# Side-chain edits in a minibinder against a Brucella DjlA domain protein

The target was the co-chaperone DjlA N-terminal domain-containing protein from Brucella.

Target sequence: MRGGIHDNVSRNSRGSMSESIFERISAFLSKKNAVQRVAEDPALASELLLLLHVVVADGNQHPAEIAAFKEIAANNFGIPPEELPEVAEYLKDFGYETTTKQAANMLAEMAPERRLALLSDLMKIACSDHRLDRSETTMIQRIANTLGIKPEELHKVRQASSCG

Starting binder sequence: SEAAIVRRFMRGAERRIEREGLSPLEAFVARFLAFRRAFRIVRRERRARGEYDEDDDDELRRRVRRLADEAVQ

Modelled complex:
């Protein structure tokens, strides 16, 4: 069946069989629809929930933060904008009943590099209008603490952000 | 009542979504905000009556979620 795998674009341009195998696996994973990928991956679901928690942290709806969330979902998680509403609908029950701390705890076993990348994404959303309010600061600090991110690492992420 | 509070916020979000023509993702965020606002008020009122502690948080979230679903069916 060709529906799950499509690797005709780069196979002959590479000189390594390990690269070809990697490309085939990556293509297969990216062809699952986004809802299926989120439903099968509690860590991915939890990362998306934390991003949404930051979007709503100050009790207001900011277009810049929604735009930043869309960009991160597409670029960092491979979720096309047209699939994102269905992903959000799937997350509704989980998101309403899951606290920020509970979602962050689900991610405690992630590699340190993944945890820092998540923190960077959270900061990017919070700083999308070049301001960082108290609710967002408090939430990001709590997430960093739960993930075991050291204060100096958090400081570097904050300095690299547009709030910086 | 708790149902009335939740209904007010969730139906208010639906009216805003329709009035402003929010995109599907914007509509989801508006509903999520309305849910969080309703939850905070219900929690605050229970706490003021001495009928809430932090061990009740998961139960209250499930109740408010059910009320929110009922409000906009």
């Amino acid at each position: 069946m060709r529906g799950g795998i499509h690797d005709n674009v780069s196979r002959n341009s590479r000189g390594s069989m390990s690269e070809s195998i990697f490309e085939r696996i990556s293509a297969f994973l990216s062809k699952k629809n986004a809802v299926q990928r989120v439903a099968e991956d509690p860590a991915l679901a939890s990362e998306l929930l934390l991003l949404l928690h930051v979007v709503v942290a100050d009790g207001n709806q900011h277009p810049a933060e929604i735009a930043a969330f869309k960009e991160i979902a597409a670029n960092n998680f491979g979720i096309p904008p047209e699939e994102l509403p269905e992903v959000a609908e799937y997350l509704k029950d989980f998101g309403y009943e899951t606290t920020t701390k509970q979602a962050a705890n689900m991610l405690a076993e992630m590699a340190p590099e993944r945890r820092l990348a998540l923190l960077s994404d959270l900061m990017k959303i919070a700083c999308s209008d070049h301001r960082l309010d108290r609710s967002e600061t408090t939430m990001i600090q709590r997430i960093a603490n739960t993930l075991g991110i050291k204060p100096e690492e958090l400081h570097k992420v904050r300095q690299a952000s547009s709030c910086g | 009542s708790e149902a009335a509070i939740v209904r007010r916020f969730m139906r208010g979000a639906e009216r805003r979504i329709e009035r402003e023509g929010l995109s599907p993702l914007e509509a989801f965020v508006a509903r999520f905000l309305a849910f969080r606002r309703a939850f905070r008020i219900v929690r605050r009122e229970r706490r003021a009556r001495g009928e809430y502690d932090e061990d009740d948080d998961d139960e209250l979230r499930r109740r408010v979620r059910r009320l929110a679903d009922e409000a906009v069916q």

Every structure and every effect on binding described here was predicted by computation, not measured.

## The helix around target Tyr96

The first variant carried F35W, in the binder's second helix, and was a poorer predicted binder than the starting design. Phe35 had rested against target Tyr96, whereas the tryptophan variant could not be placed reliably on the target. Tryptophan is also aromatic, but its larger double ring may have fitted this spot less well.

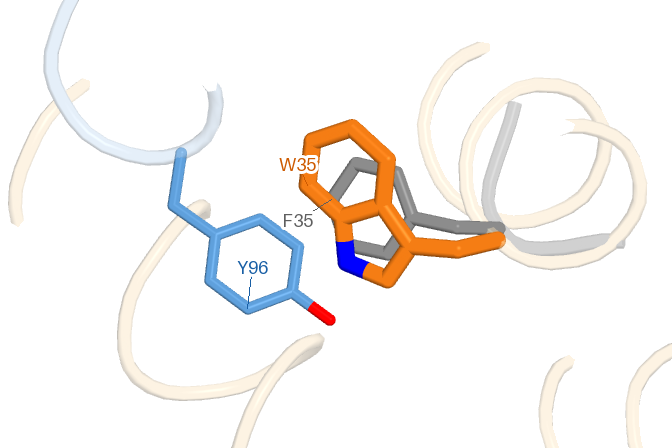
F35W beside target Tyr96, with the old side chain in gray, the new one in orange and target residues in blue, as in all the close-ups. Each close-up shows one of several predicted models, with close polar atoms joined by dashes; the text goes by what most predictions agree on, which may be fewer bonds.

With R62N, in the binder's third helix, computed binding went down. Arg62 had only grazed target Glu97, and the variant had no dependable bound model, so the contacts explained little. A positive charge near that glutamate may have helped even without close packing.

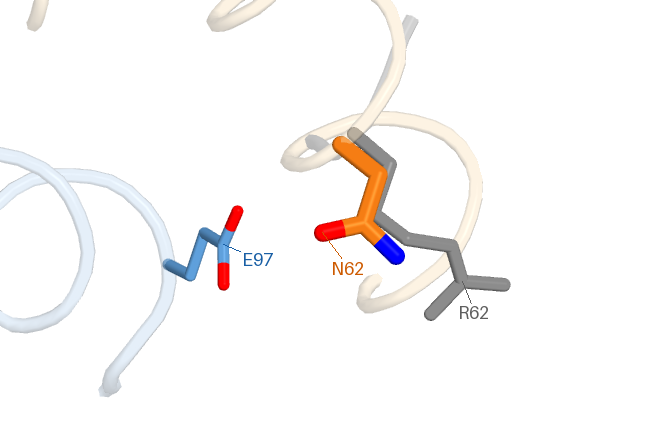
R62N and target Glu97.

R65E, a turn further along the same helix, made the modelled interaction much weaker. Arg65 had lain against target Asp93 and Tyr96 and formed a salt bridge with the aspartate. The variant's placement was uncertain, but reversing the charge probably brought repulsion from target Asp93 and Glu97.

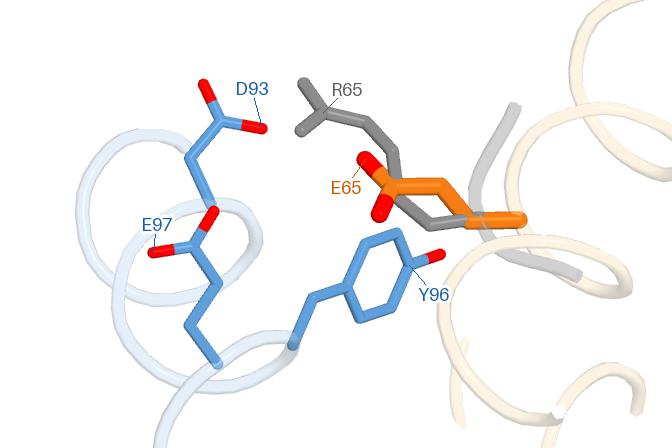
R65E with target Asp93, Tyr96 and Glu97.

## The surface from target Pro85 to Lys92

Computed binding went up with F28L, in the binder's second helix, and this variant replaced the start as the best design so far. Phe28 had touched target Leu52, Ala88 and Lys92; leucine kept Ala88 and Lys92 and exchanged Leu52 for Leu91. A smaller, nonaromatic hydrophobic group may have settled more easily against this target helix.

Other contacts shifted too. Binder Phe32 reached target Leu49, and binder Arg31 came up against target Lys92 despite their like charges. Binder Arg65 lost its salt bridge with target Asp93, which suggested that the bridge itself was dispensable.

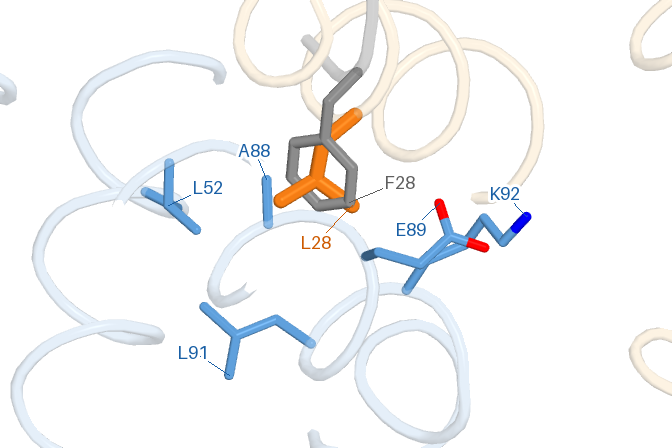
F28L among target Leu52, Ala88, Glu89, Leu91 and Lys92.

Adding P24V, at the beginning of the second helix, strengthened the modelled interaction. Pro24 had contacted target Pro85, and valine held that contact while extending to Glu89. Its branched side chain may have covered this surface better, although binder Leu28 drew away from target Leu91 and binder Arg31 stopped pressing on target Lys92. F28L/P24V became the best design so far and the base for the next edit.

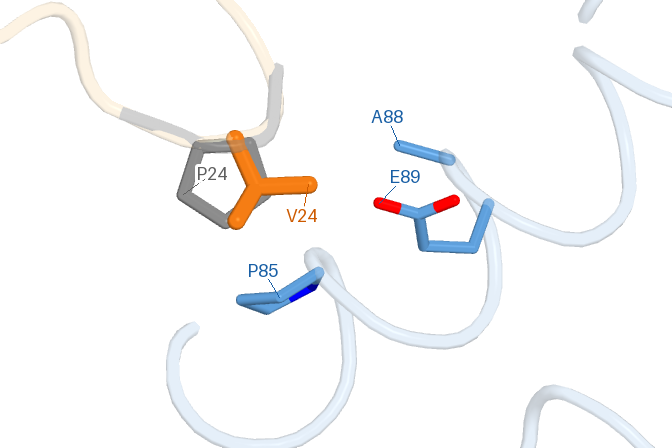
P24V with target Pro85, Ala88 and Glu89.

## The loops at target Thr99 and Gln61

R61I, in the third helix, gave a far poorer predicted binder. In the best design so far, binder Arg61 leaned on target Thr99; with isoleucine, no trustworthy arrangement of the complex emerged. A short, branched hydrocarbon was probably a poor match for this polar patch.

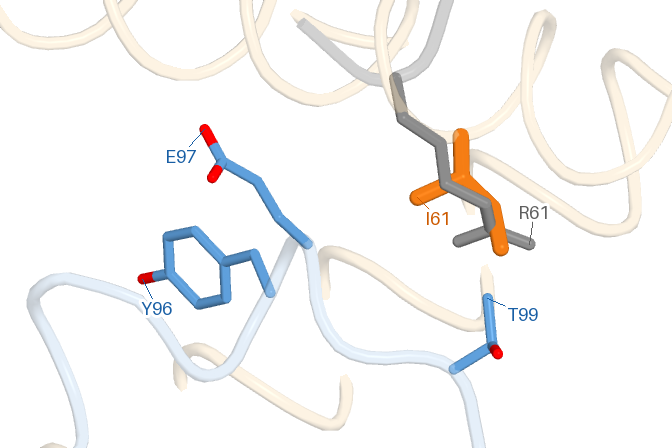
R61I near target Tyr96, Glu97 and Thr99.

R61A, at the same position, sent computed binding sharply down. Alanine touched target Glu97 in place of Thr99, and binder Arg36 lost its hydrogen bond to the backbone of target Ala57. Since a very small residue also fared badly, crowding by isoleucine was unlikely to be the whole explanation at this site.

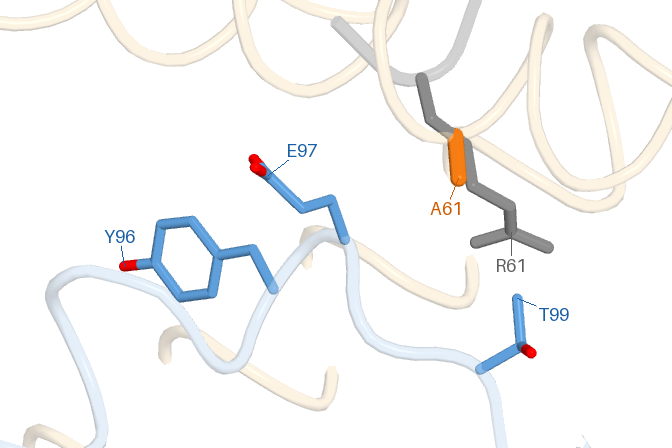
R61A near target Tyr96, Glu97 and Thr99.

The modelled interaction became much weaker with R16G, in the binder's first helix. Arg16 had made a hydrogen bond to target Gln61, while glycine kept no consistent contact. Binder Arg36 again lost its bond to target Ala57, and binder Arg31 moved away from target Lys92 and Tyr96. The salt bridge between binder Arg65 and target Asp93 returned without making up the difference. The missing hydrogen bonds probably mattered, and glycine's flexibility may also have loosened the helix.

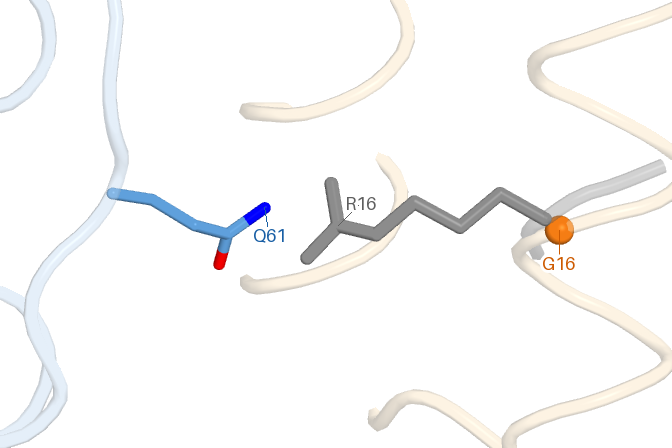
R16G and target Gln61.

Back in the third helix, R61H lowered computed binding by a wide margin. Histidine retained the contact with target Thr99, added Glu97 and formed a hydrogen bond to the backbone of target Tyr96. Binder Arg31, Phe32 and Arg36 also gained packing against target Lys92, Val56 and Ala57, respectively. These gains did not explain the result. Histidine is shorter than arginine and mostly uncharged at neutral pH, which may have counted for more.

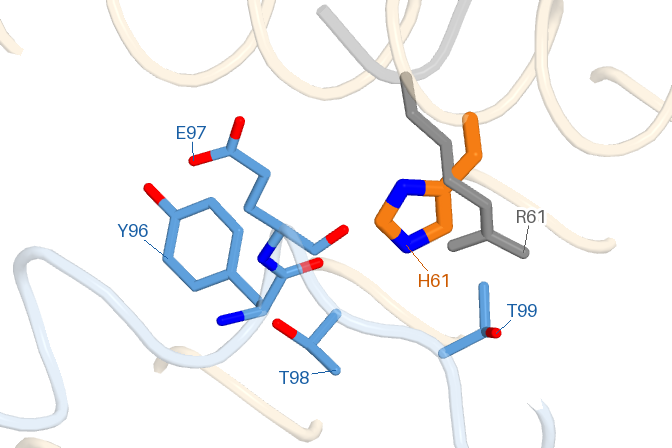
R61H with target Tyr96, Glu97, Thr98 and Thr99.

The L22P variant, altered in the loop between the binder's first two helices, was a much poorer predicted binder. Leu22 had only brushed target Gln61, yet the proline variant found no convincing position on the target. With so little direct contact at stake, a plausible cause was that proline's constrained backbone distorted the turn.

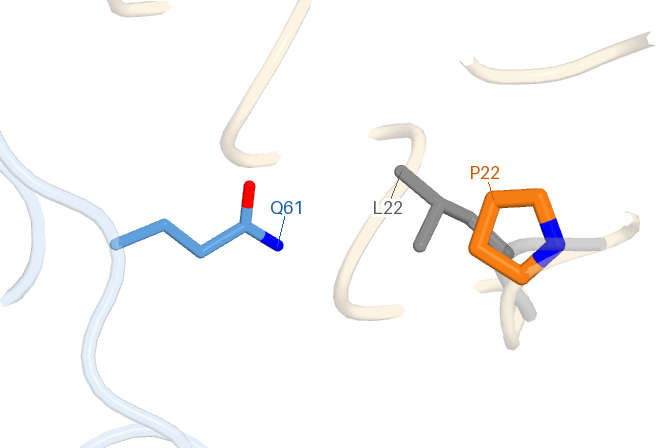
L22P near target Gln61, with the variant overlaid on the earlier design's pose.

E26H, early in the second helix, greatly weakened the modelled interaction. Glu26 had been linked to target Gln61 by a backbone hydrogen bond, and how the histidine variant would sit remained unclear. Such a bond need not depend on the side chain, so the cause was not evident from that contact. Losing a negative charge in the vicinity of target Lys70 was one possibility.

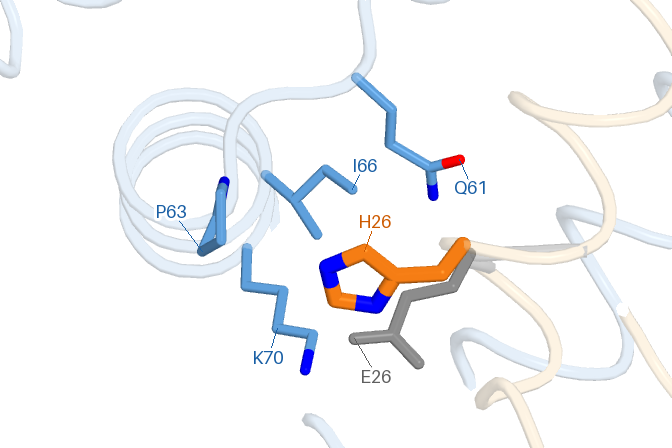
E26H with target Gln61, Pro63, Ile66 and Lys70, the variant superimposed on the earlier design's pose.

Computed binding fell steeply with R61K. Lysine preserved the positive charge of the arginine that had met target Thr99, but yielded no reliable complex. Taken with the isoleucine, alanine and histidine variants, this suggested that charge alone was insufficient, and that the position depended on arginine's reach or its flat guanidinium group.

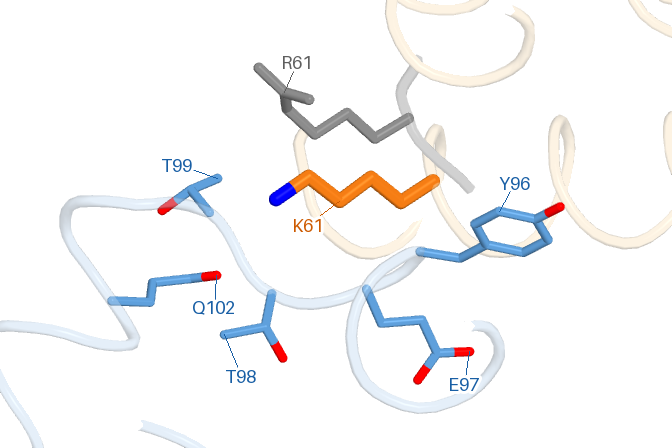
R61K with target Tyr96, Glu97, Thr98, Thr99 and Gln102.

## The hydrophobic face of the binder's second helix

F35I produced a far poorer predicted binder than the best design so far, still F28L/P24V. The edit removed the ring that had lain against target Tyr96, and the new contacts could not be established. Because tryptophan had also lost ground here, the site appeared to prefer an aromatic ring of phenylalanine's size.

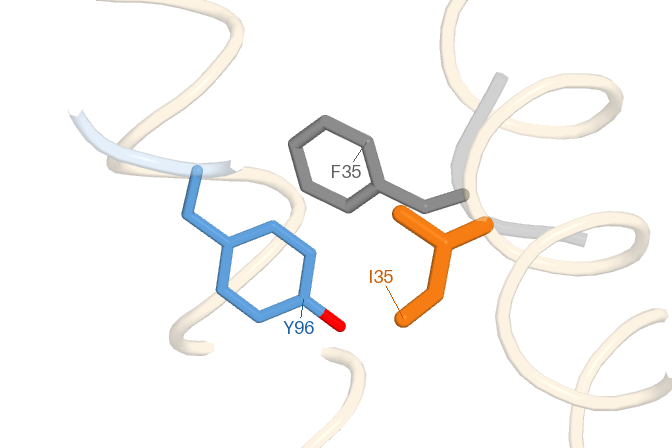
F35I beside target Tyr96.

With L25P, the modelled interaction got much weaker. Leu25 had nestled among target Ile66, Phe69 and Lys70, whereas the variant had no well-defined binding position. Proline offers less hydrophobic reach and lacks a backbone amide hydrogen, so lost packing, altered helix geometry or both could have been responsible.

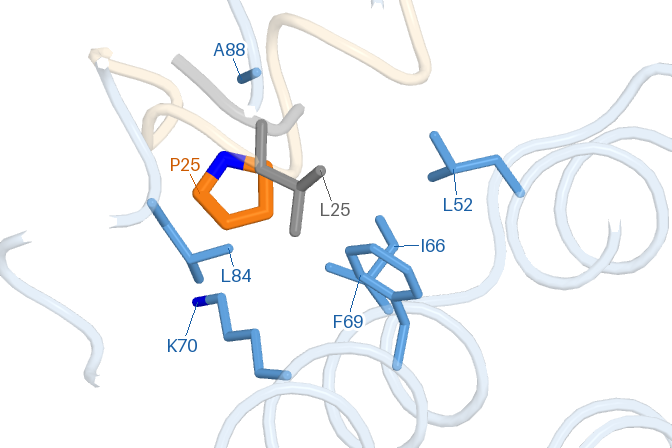
L25P among target Leu52, Ile66, Phe69, Lys70, Leu84 and Ala88.

L33I raised computed binding and was carried forward, making F28L/P24V/L33I the best design so far. Isoleucine touched the same target residues as leucine had: Val56, Gly59, Asn60 and Gln61. The contacts therefore did not account for the gain, though moving the branch closer to the backbone may have improved the fit against this loop.

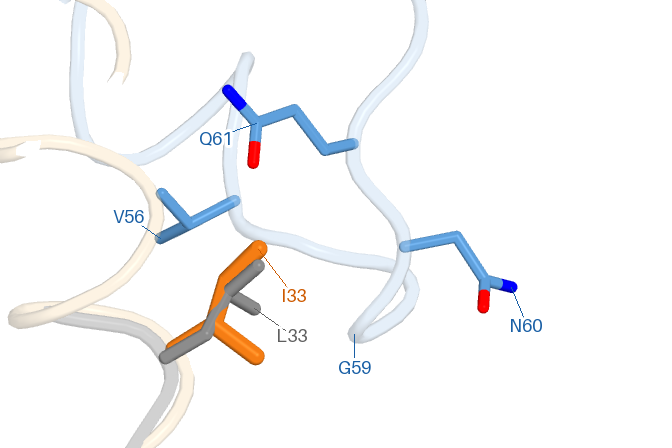
L33I with target Val56, Gly59, Asn60 and Gln61.

On that background, L25A made for a much poorer predicted binder. Alanine still reached target Lys70 but gave up Ile66 and Phe69. Elsewhere, binder Met10 and Val24 lost their contacts with target Tyr96 and Glu89, while binder Leu28, Phe32 and Arg61 picked up target Leu52, His53 and Tyr96, respectively. Alanine suits helices well, so the simplest reading of both edits at this position was that leucine's hydrophobic bulk mattered.

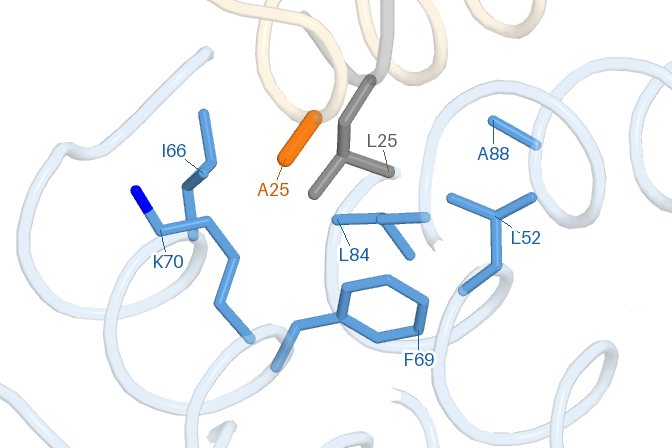
L25A among target Leu52, Ile66, Phe69, Lys70, Leu84 and Ala88.

## The interface as a whole

The best design overall was P24V/F28L/L33I, a far better predicted binder than the start, with a confidently modelled interface.

Final binder sequence: SEAAIVRRFMRGAERRIEREGLSVLEALVARFIAFRRAFRIVRRERRARGEYDEDDDDELRRRVRRLADEAVQ

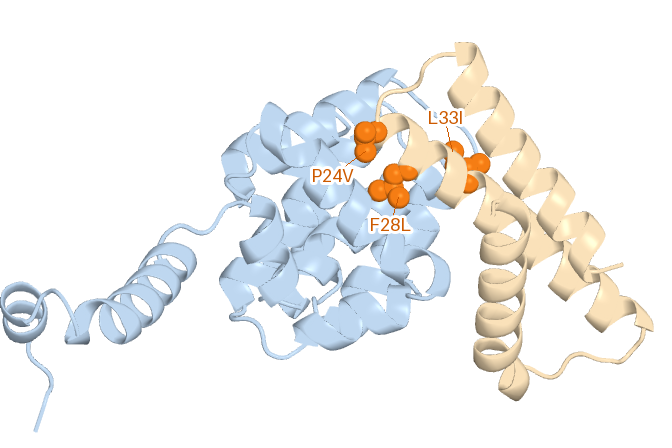
The whole final complex, with the target in pale blue, the binder in pale orange and the side chains changed by P24V/F28L/L33I as orange spheres.

The predictions favored a binder whose second helix presented hydrophobic side chains of well-matched size: Val24 against target Pro85 and Glu89, Leu25 against target Ile66 and Phe69, Leu28 against target Ala88 and Lys92, Ile33 against target Val56 and the following loop, and Phe35 against target Tyr96. Binder Val29 and Phe32 completed this face, and binder Arg36 and Arg37 bonded to the target's backbone, although no edit tested those positions.

Around that core, the predictions favored keeping the binder's charged residues: Arg16 and Glu26 by target Gln61, and Arg61, Arg62 and Arg65 near target Glu97. At binder position 61, even lysine was no substitute for arginine. They disfavored a negative charge at position 65, a small side chain at 25, a larger ring or an aliphatic group at 35, glycine at 16, and proline at 22 or 25. Every predicted gain came from exchanging one nonpolar side chain for another on the second helix, with the surrounding charges left in place.